Q: The target is a YCII-related domain-containing protein from the Terrabacteria group, possibly just one domain of it: MALFIVQLRFTDNERRLRVRPKHREYLASLHAAGKLVTAGPWVDDTGALLIYNVADEAELRRLLADDPYTPEDVYEIAELREWRPLFPLSAAGTSSPPSPSSGNAPSPAGQ

The starting design is a 91-residue minibinder: NNVLSPAFRAMLVSDIADAFEYSLKEAIEKNPGASPAEIIKKVLDFMEDVLKDFAEDMFLEAVEKVFKKNPELSGYESSAKKQVKDWYANN

Co-folded model of the target and the binder:
Amino acid sequence: MALFIVQLRFTDNERRLRVRPKHREYLASLHAAGKLVTAGPWVDDTGALLIYNVADEAELRRLLADDPYTPEDVYEIAELREWRPLFPLSAAGTSSPPSPSSGNAPSPAGQ
Amino acid sequence: NNVLSPAFRAMLVSDIADAFEYSLKEAIEKNPGASPAEIIKKVLDFMEDVLKDFAEDMFLEAVEKVFKKNPELSGYESSAKKQVKDWYANN
Repeated sequence: MALFIVQLRFTDNERRLRVRPKHREYLASLHAAGKLVTAGPWVDDTGALLIYNVADEAELRRLLADDPYTPEDVYEIAELREWRPLFPLSAAGTSSPPSPSSGNAPSPAGQ
Repeated sequence: NNVLSPAFRAMLVSDIADAFEYSLKEAIEKNPGASPAEIIKKVLDFMEDVLKDFAEDMFLEAVEKVFKKNPELSGYESSAKKQVKDWYANN
């Protein structure tokens, strides 16, 4: 399996907002299947970062082709690169603290 | 499909609401003199793929959220609820 980063630059806001619920449902399905590590828009909502866990670039391209955003022509690929994290993904960035505390209020997805 | 977590469902409802609000405001601006029913039909035609992909209760919740946020648009609310319900009854 290989890790890839994909950066998107959004090009049409009206079409994108109409498709975004389907896009996010699709991303949730990939995340549940272990194909997407995480995803989210830039804070200014001009693009997004996605991190994929796939067999190779060919699988990545198929998953991108199946994304509801793709036939709507609402983004460009700003970057697509195989990536090697310096730190394990499950260590600090993806696991809960050992004790459940009130300090980790969830941010809404899509911020 | 699996059962959605409450937080994820809320995010999807908010996304539907944002799309509906954007399309409603654009339709009103671009169609001066159109009736509320005509405006809502244009909005729902634009959003037909969303109607197909999500449950009626989620879409109606999104519609209610938009009109609570935009009370100046209250004249469109009855048409929106009626046409959404009619769409699901026929599809």

How does it sit on the target?

A: The predictions cannot place it with any confidence. Every structure and outcome here reflects a computed picture of the interface, and none comes from a laboratory measurement.

Q: The first trial is F8E, in the binder's first helix. What does it do?

A: With the start unplaced, F8 has no known partners. The substitution is expected to reduce affinity, and the binder still has no reliable position. Trading an aromatic ring for a charge may remove useful nonpolar surface.

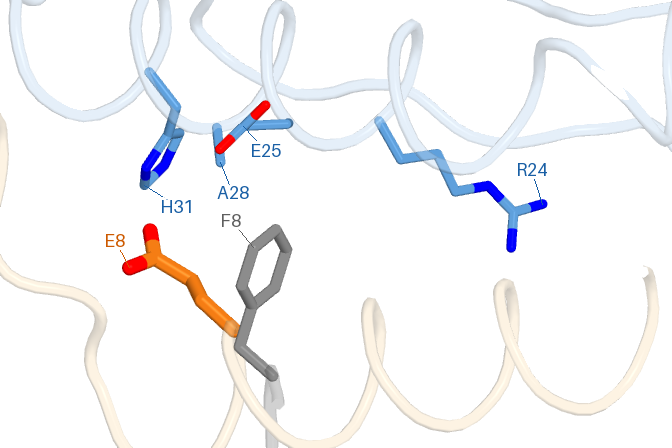
Binder substitution F8E with target R24, E25, A28 and H31; in close-ups the old side chain is gray, the new one orange and the target's residues blue. Throughout, dashed lines are the polar contacts of just the one model drawn; the text counts only contacts that most of the models share.

Q: What about V50Q, in the second helix?

A: V50's contacts are also unknown. Affinity is expected to drop, and no clear pose emerges. A longer, polar glutamine may be a poor replacement for compact, hydrophobic valine.

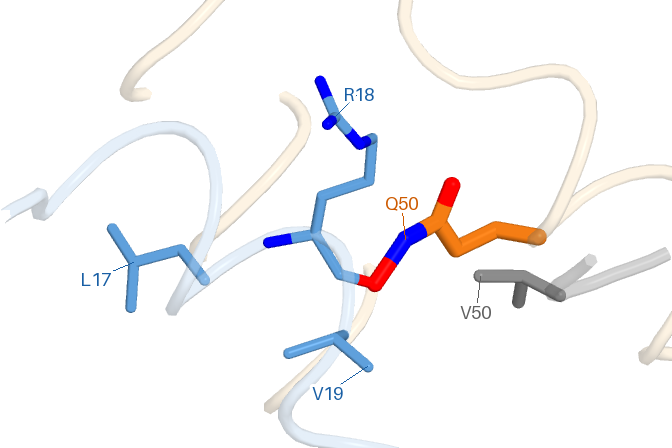
Binder substitution V50Q with target L17, R18 and V19.

Q: And Y22Q, back in the first helix?

A: Nothing definite can be said about what binder Y22 touches. This change is expected to reduce affinity too. Placement stays uncertain, so a need for the broad aromatic ring is only a guess.

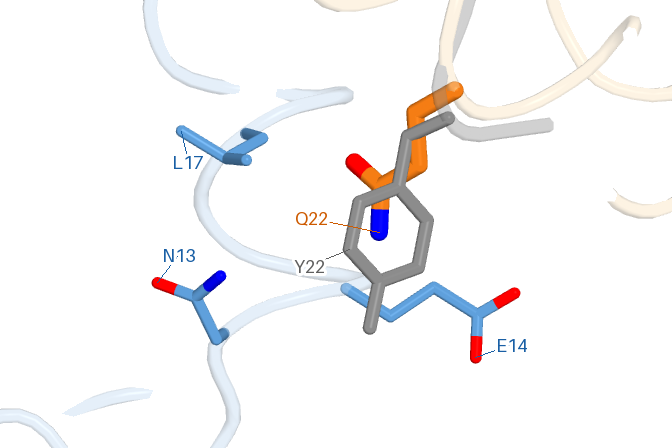
Binder substitution Y22Q with target N13, E14 and L17.

Q: How does the pair D49E/D53N fare?

A: These second-helix aspartates have no assignable partners. Lengthening one and neutralizing the other is expected to reduce affinity. There is no dependable pose to explain that, and neither substitution can be blamed alone.

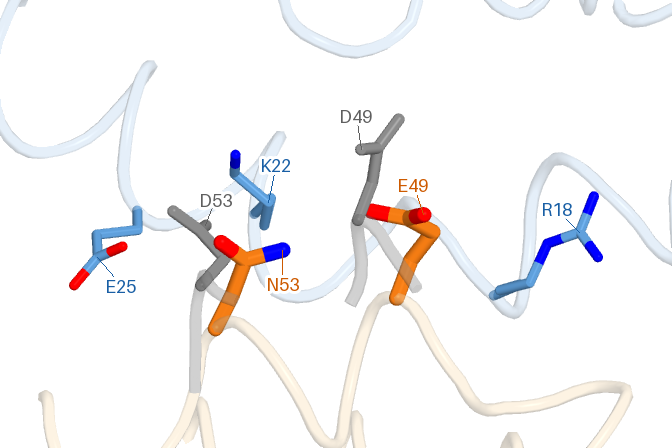
Binder substitutions D49E/D53N with target R18, K22 and E25.

Q: What happens with D15N?

A: Binder D15 lies in the first helix, its contacts unresolved. Predicted affinity falls, so the start remains the current lead. This variant cannot be placed either, but asparagine is so close to aspartate in shape that the negative charge probably matters.

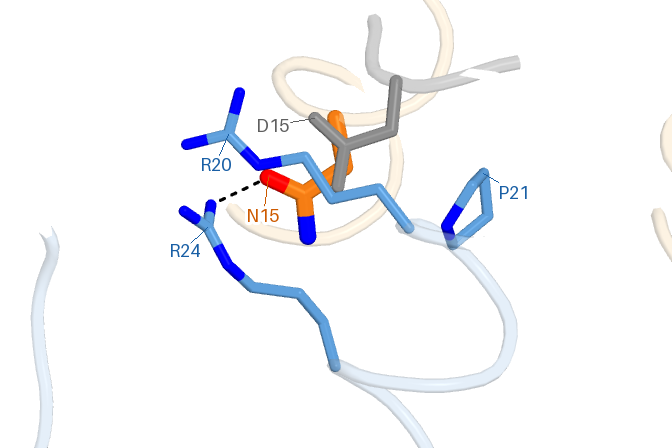
Binder substitution D15N with target R20, P21 and R24.

Q: What does L4Y do?

A: L4 is in the loop before the binder's first helix, again without known partners. Tyrosine is expected to enhance affinity, and this variant becomes the current lead. The binder now takes a defined position, with Y4 lying against target E25 and hydrogen bonding to it. A ring tipped with a hydroxyl can do both, which plausibly helps anchor the loop.

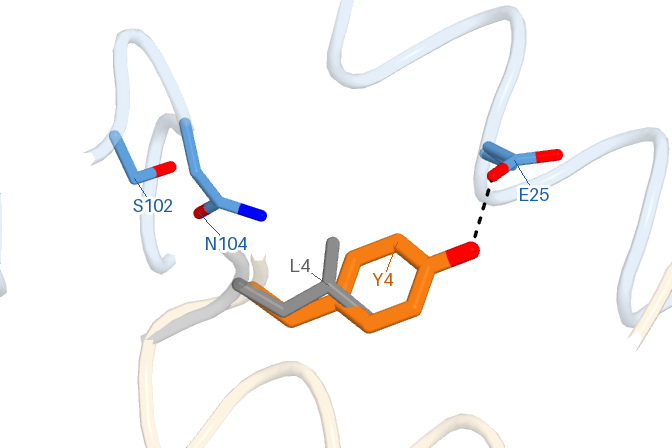
Binder substitution L4Y, with the old binder laid onto the new pose, beside target E25, S102 and N104.

Q: With Y4 in place, what about F54Y?

A: F54, in the loop after the binder's second helix, rests on target P21 and K22. Adding the hydroxyl is expected to enhance affinity greatly, and Y54 is carried forward. The ring keeps those contacts, reaches target E25, and forms hydrogen bonds to E25 and the K22 backbone. Binder L12 also meets target E25, while binder I16 leaves target P21 and binder D49 is no longer near the like-charged target E72. The likeliest benefit is polar bonding added to a ring that already fits.

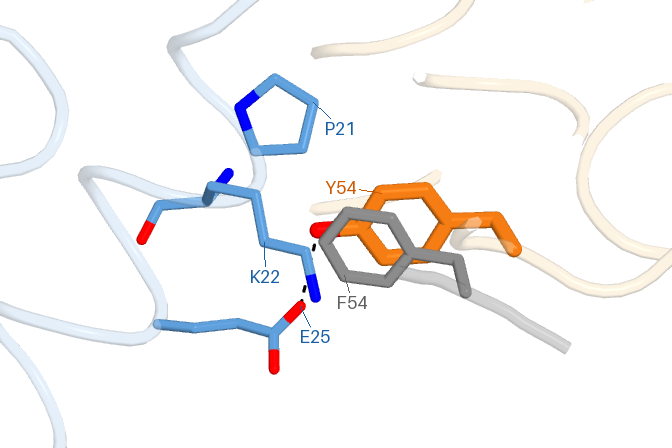
Binder substitution F54Y with target P21, K22 and E25.

Q: How does F8L compare with the current lead?

A: Binder F8 now lies across target E25 and A28. Leucine is expected to reduce affinity. It holds A28 but loses E25, suggesting that the smaller side chain cannot span the patch. Elsewhere, binder I16 regains target P21, and binder S23 loses its hydrogen bond to target E14.

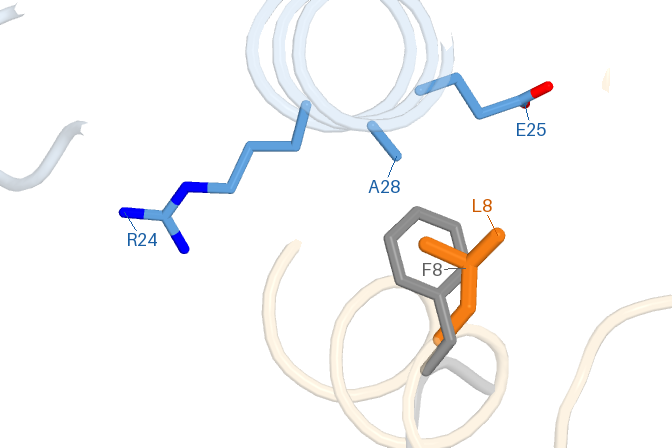
Binder substitution F8L with target R24, E25 and A28.

Q: And the combination F8L/E64D?

A: Binder F8 starts on target E25 and A28, while E64, in the binder's third helix, has no lasting target contact. The expected result is again reduced affinity. L8 reaches only A28, and D64 stays off the interface. Hydrogen bonds from binder S23 to target E14 and from the binder's F46 backbone to target R18 disappear. Since F8L is unfavorable alone, it may well account for the result.

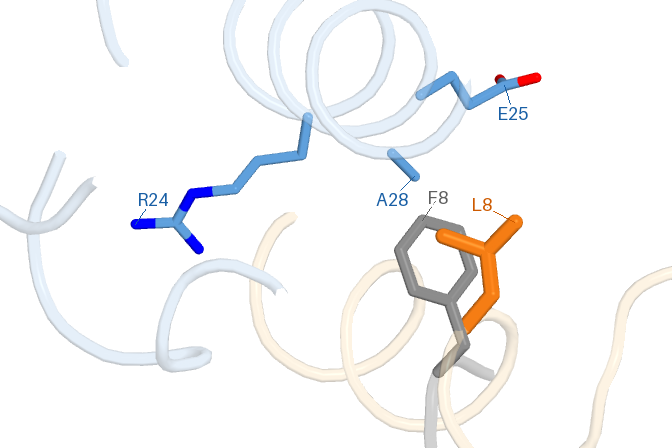
Binder substitution F8L, from F8L/E64D, with target R24, E25 and A28.

Q: E26R reverses a charge in the first helix. What follows?

A: Binder E26 sits near target E14, acid beside acid. The reversal is expected to enhance affinity and joins the current lead. R26 lies against E14 and forms a salt bridge with it, and binder F46 gains contact with target R15. Replacing a repulsive neighbor with a compatible one is the likely reason.

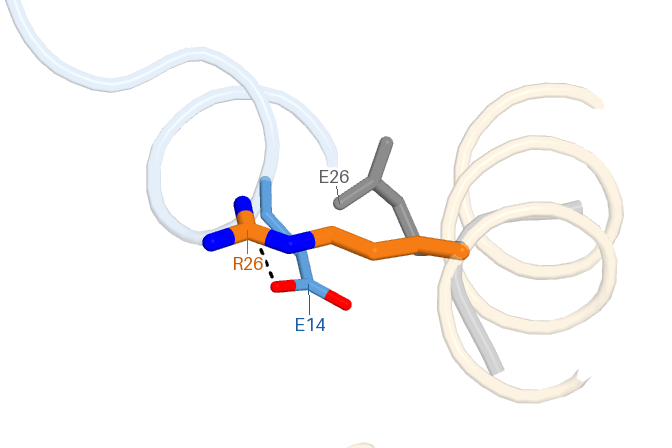
Binder substitution E26R with target E14.

Q: What about N2K/S23V?

A: N2, in the binder's opening loop, has no steady partner, and S23, in its first helix, hydrogen bonds to target E14. Together the substitutions are expected to enhance affinity, so both are kept. K2 forms a salt bridge with target E25, though it also approaches the positive target K22, and V23 only grazes E14. The new bridge may outweigh the repulsion and the lost hydrogen bond, but neither substitution is tested alone.

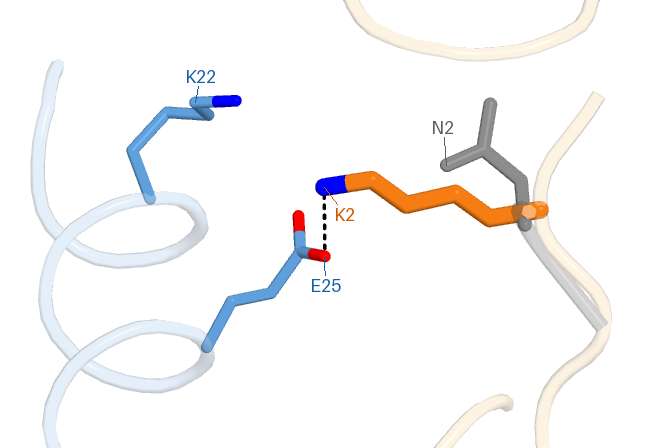
Binder substitution N2K, from N2K/S23V, with target K22 and E25.

Q: How does F8Q do on that background?

A: Binder F8 still covers target E25 and A28. With glutamine, affinity is expected to decline. Q8 makes no persistent contact with the target, presumably because a flexible polar chain cannot replace the ring's flat, nonpolar face.

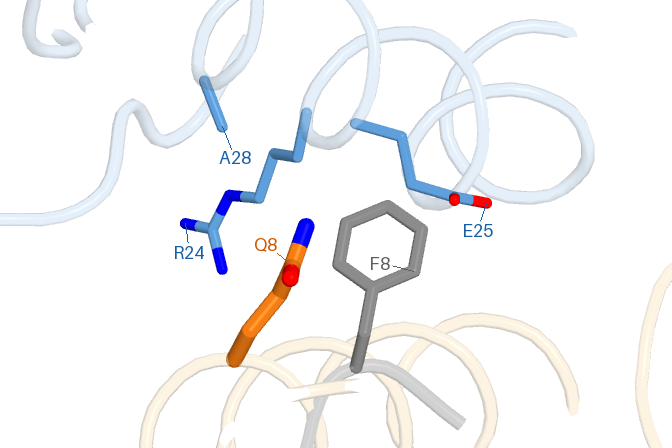
Binder substitution F8Q with target R24, E25 and A28.

Q: And A19Q?

A: A19, in the binder's first helix, nestles against target L17. Glutamine is expected to reduce affinity sharply, and the binder can no longer be placed reliably. There are no new contacts to interpret, but the surfaces may meet too closely here for much more than a methyl group.

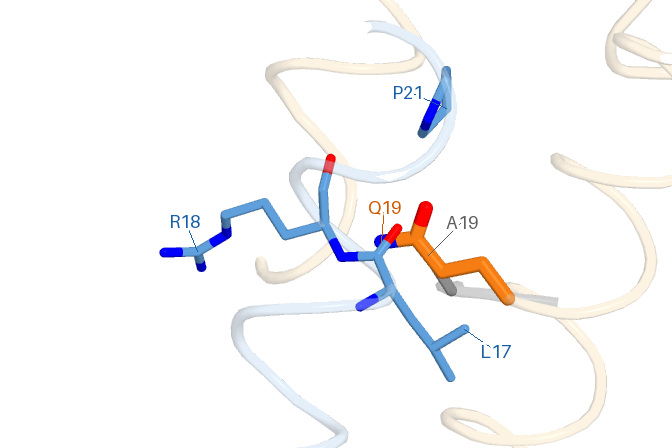
Binder substitution A19Q with target L17, R18 and P21.

Q: What does L12Y do in the same helix?

A: Binder L12 touches target P21 and E25. A large reduction in affinity is expected. Y12 contacts target R24 and E25, leaving P21, and binder Y4 and F8 both stop packing against E25. Binder D53 gains a salt bridge to target K22, and binder K2 moves clear of that lysine, apparently without compensating. The bulkier ring seems to disturb its neighbors' fit.

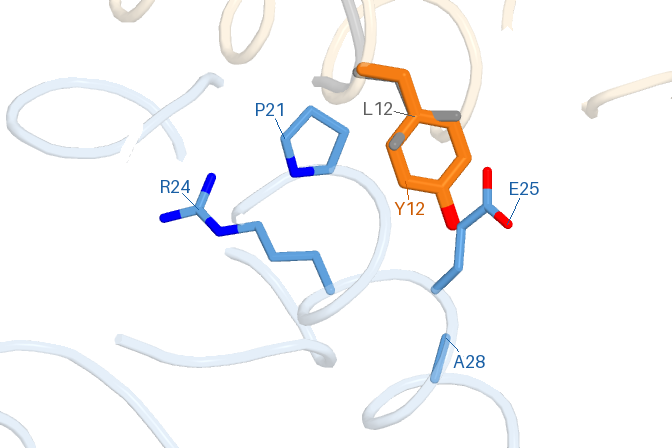
Binder substitution L12Y, with the old binder laid onto the new pose, beside target P21, R24, E25 and A28.

Q: What comes of D53V?

A: D53, ending the binder's second helix, leans on target K22. Valine is expected to reduce affinity. It scarcely reaches K22, and binder Y54 loses its packing there too, although binder K2 is no longer close to that like charge. An acid probably suits the target lysine better than a branched hydrophobic group, even without a salt bridge.

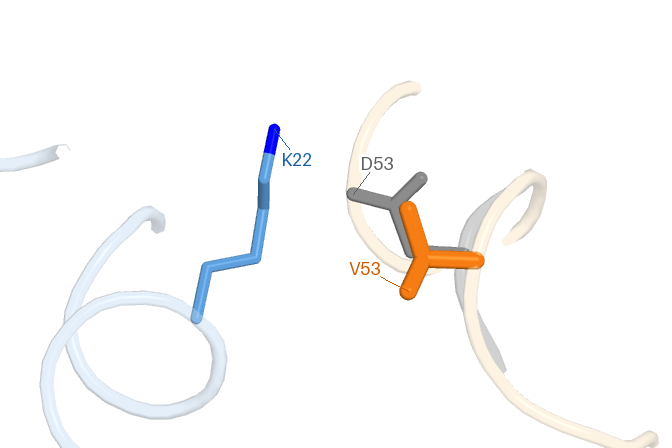
Binder substitution D53V with target K22.

Q: How about F8I/R26E?

A: Binder F8 spans target E25 and A28, and binder R26 pairs with target E14. This combination is expected to reduce affinity substantially. I8 just brushes A28, and E26 puts a negative charge back beside E14. Binder L12 loses target E25 and binder F46 loses target R15, while binder I16 picks up target P21 and binder K2 moves away from target K22. Poorer packing and renewed repulsion probably both contribute, though their shares cannot be separated.

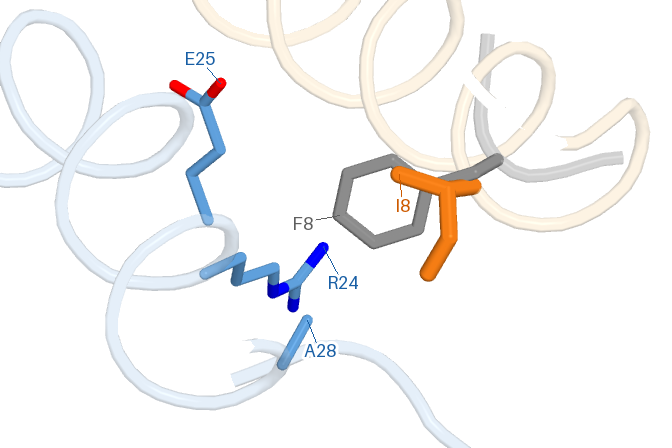
Binder substitution F8I, from F8I/R26E, with target R24, E25 and A28.

Q: What does R26K change?

A: Binder R26 has both packing and a salt bridge with target E14. Lysine is expected to leave affinity about the same, and the current lead keeps arginine. K26 still lies against E14 but lacks the bridge, which suggests that having a long, positive side chain in place of an acid matters more than that particular bond.

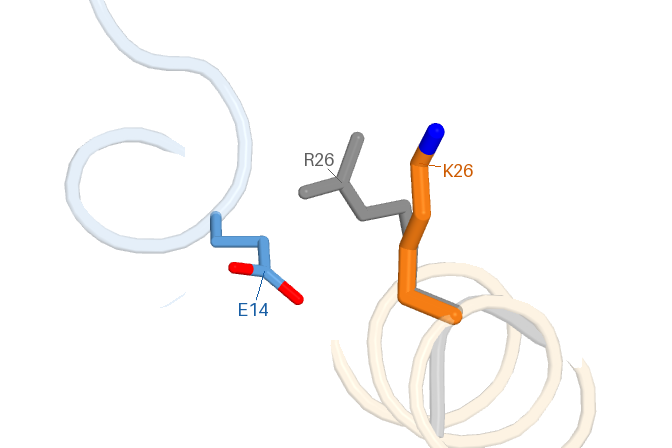
Binder substitution R26K with target E14.

Q: And F46G, in the second helix?

A: Binder F46 contacts target E14, R15 and R18, and its backbone hydrogen bonds to R18. Removing the side chain is expected to reduce affinity. The backbone bond survives, but the ring's contacts vanish, and binder V23 packs against target E14 in place of binder R26. Lost packing is the likely cause, and glycine may also loosen the helix.

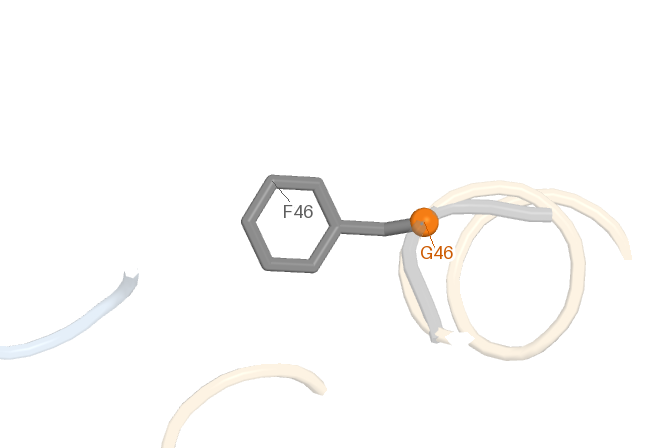
Binder substitution F46G, with the old binder laid onto the new pose and no target residue close enough to be drawn.

Q: Which design comes out best overall?

A: The one carrying N2K/L4Y/S23V/E26R/F54Y. It has a confidently modelled interface and is expected to have far higher affinity than the start. Its sequence is: NKVYSPAFRAMLVSDIADAFEYVLKRAIEKNPGASPAEIIKKVLDFMEDVLKDYAEDMFLEAVEKVFKKNPELSGYESSAKKQVKDWYANN

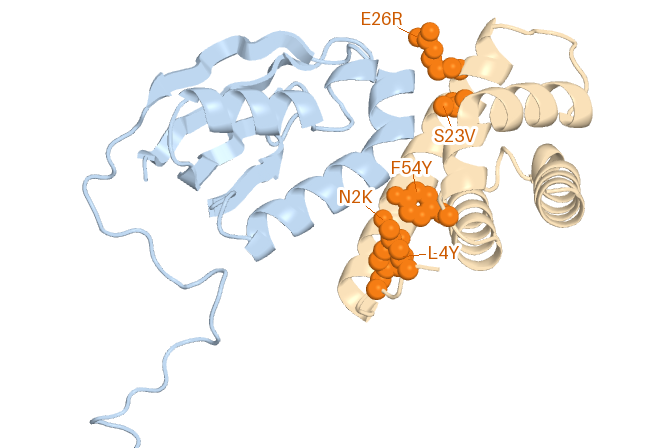
The whole final complex, with the target pale blue, the binder pale orange and the side chains that differ from the start as orange spheres.

Q: What does this target want from a binder?

A: The predictions favor covering the target's helical surface from N13 to A28 with close packing and complementary charges. Target E25 is the hub. Tyrosines at binder positions 4 and 54 pack against it and hydrogen bond to it, F8 and L12 add nonpolar contact, and K2 offers a salt bridge whose separate value is untested. Near target E14, position 26 does best with arginine or lysine.

The predictions also favor keeping binder D15, which in the final model forms salt bridges with target R20 and R24, alongside binder D18 pairing with R20. The binder's aromatic Y22 covers target N13, E14 and L17, and its F46 covers target E14, R15 and R18. Small A19 fits against target L17, hydrophobic V50 against target R18, and acidic D53 against target K22.

In the binder, they disfavor an acid at 26, a neutral amide at 15, valine at 53, glutamine at 50 and losing the rings at 8, 22 or 46. Among single substitutions, the largest predicted penalties come from adding bulk at 12 or 19, where the fit already appears snug.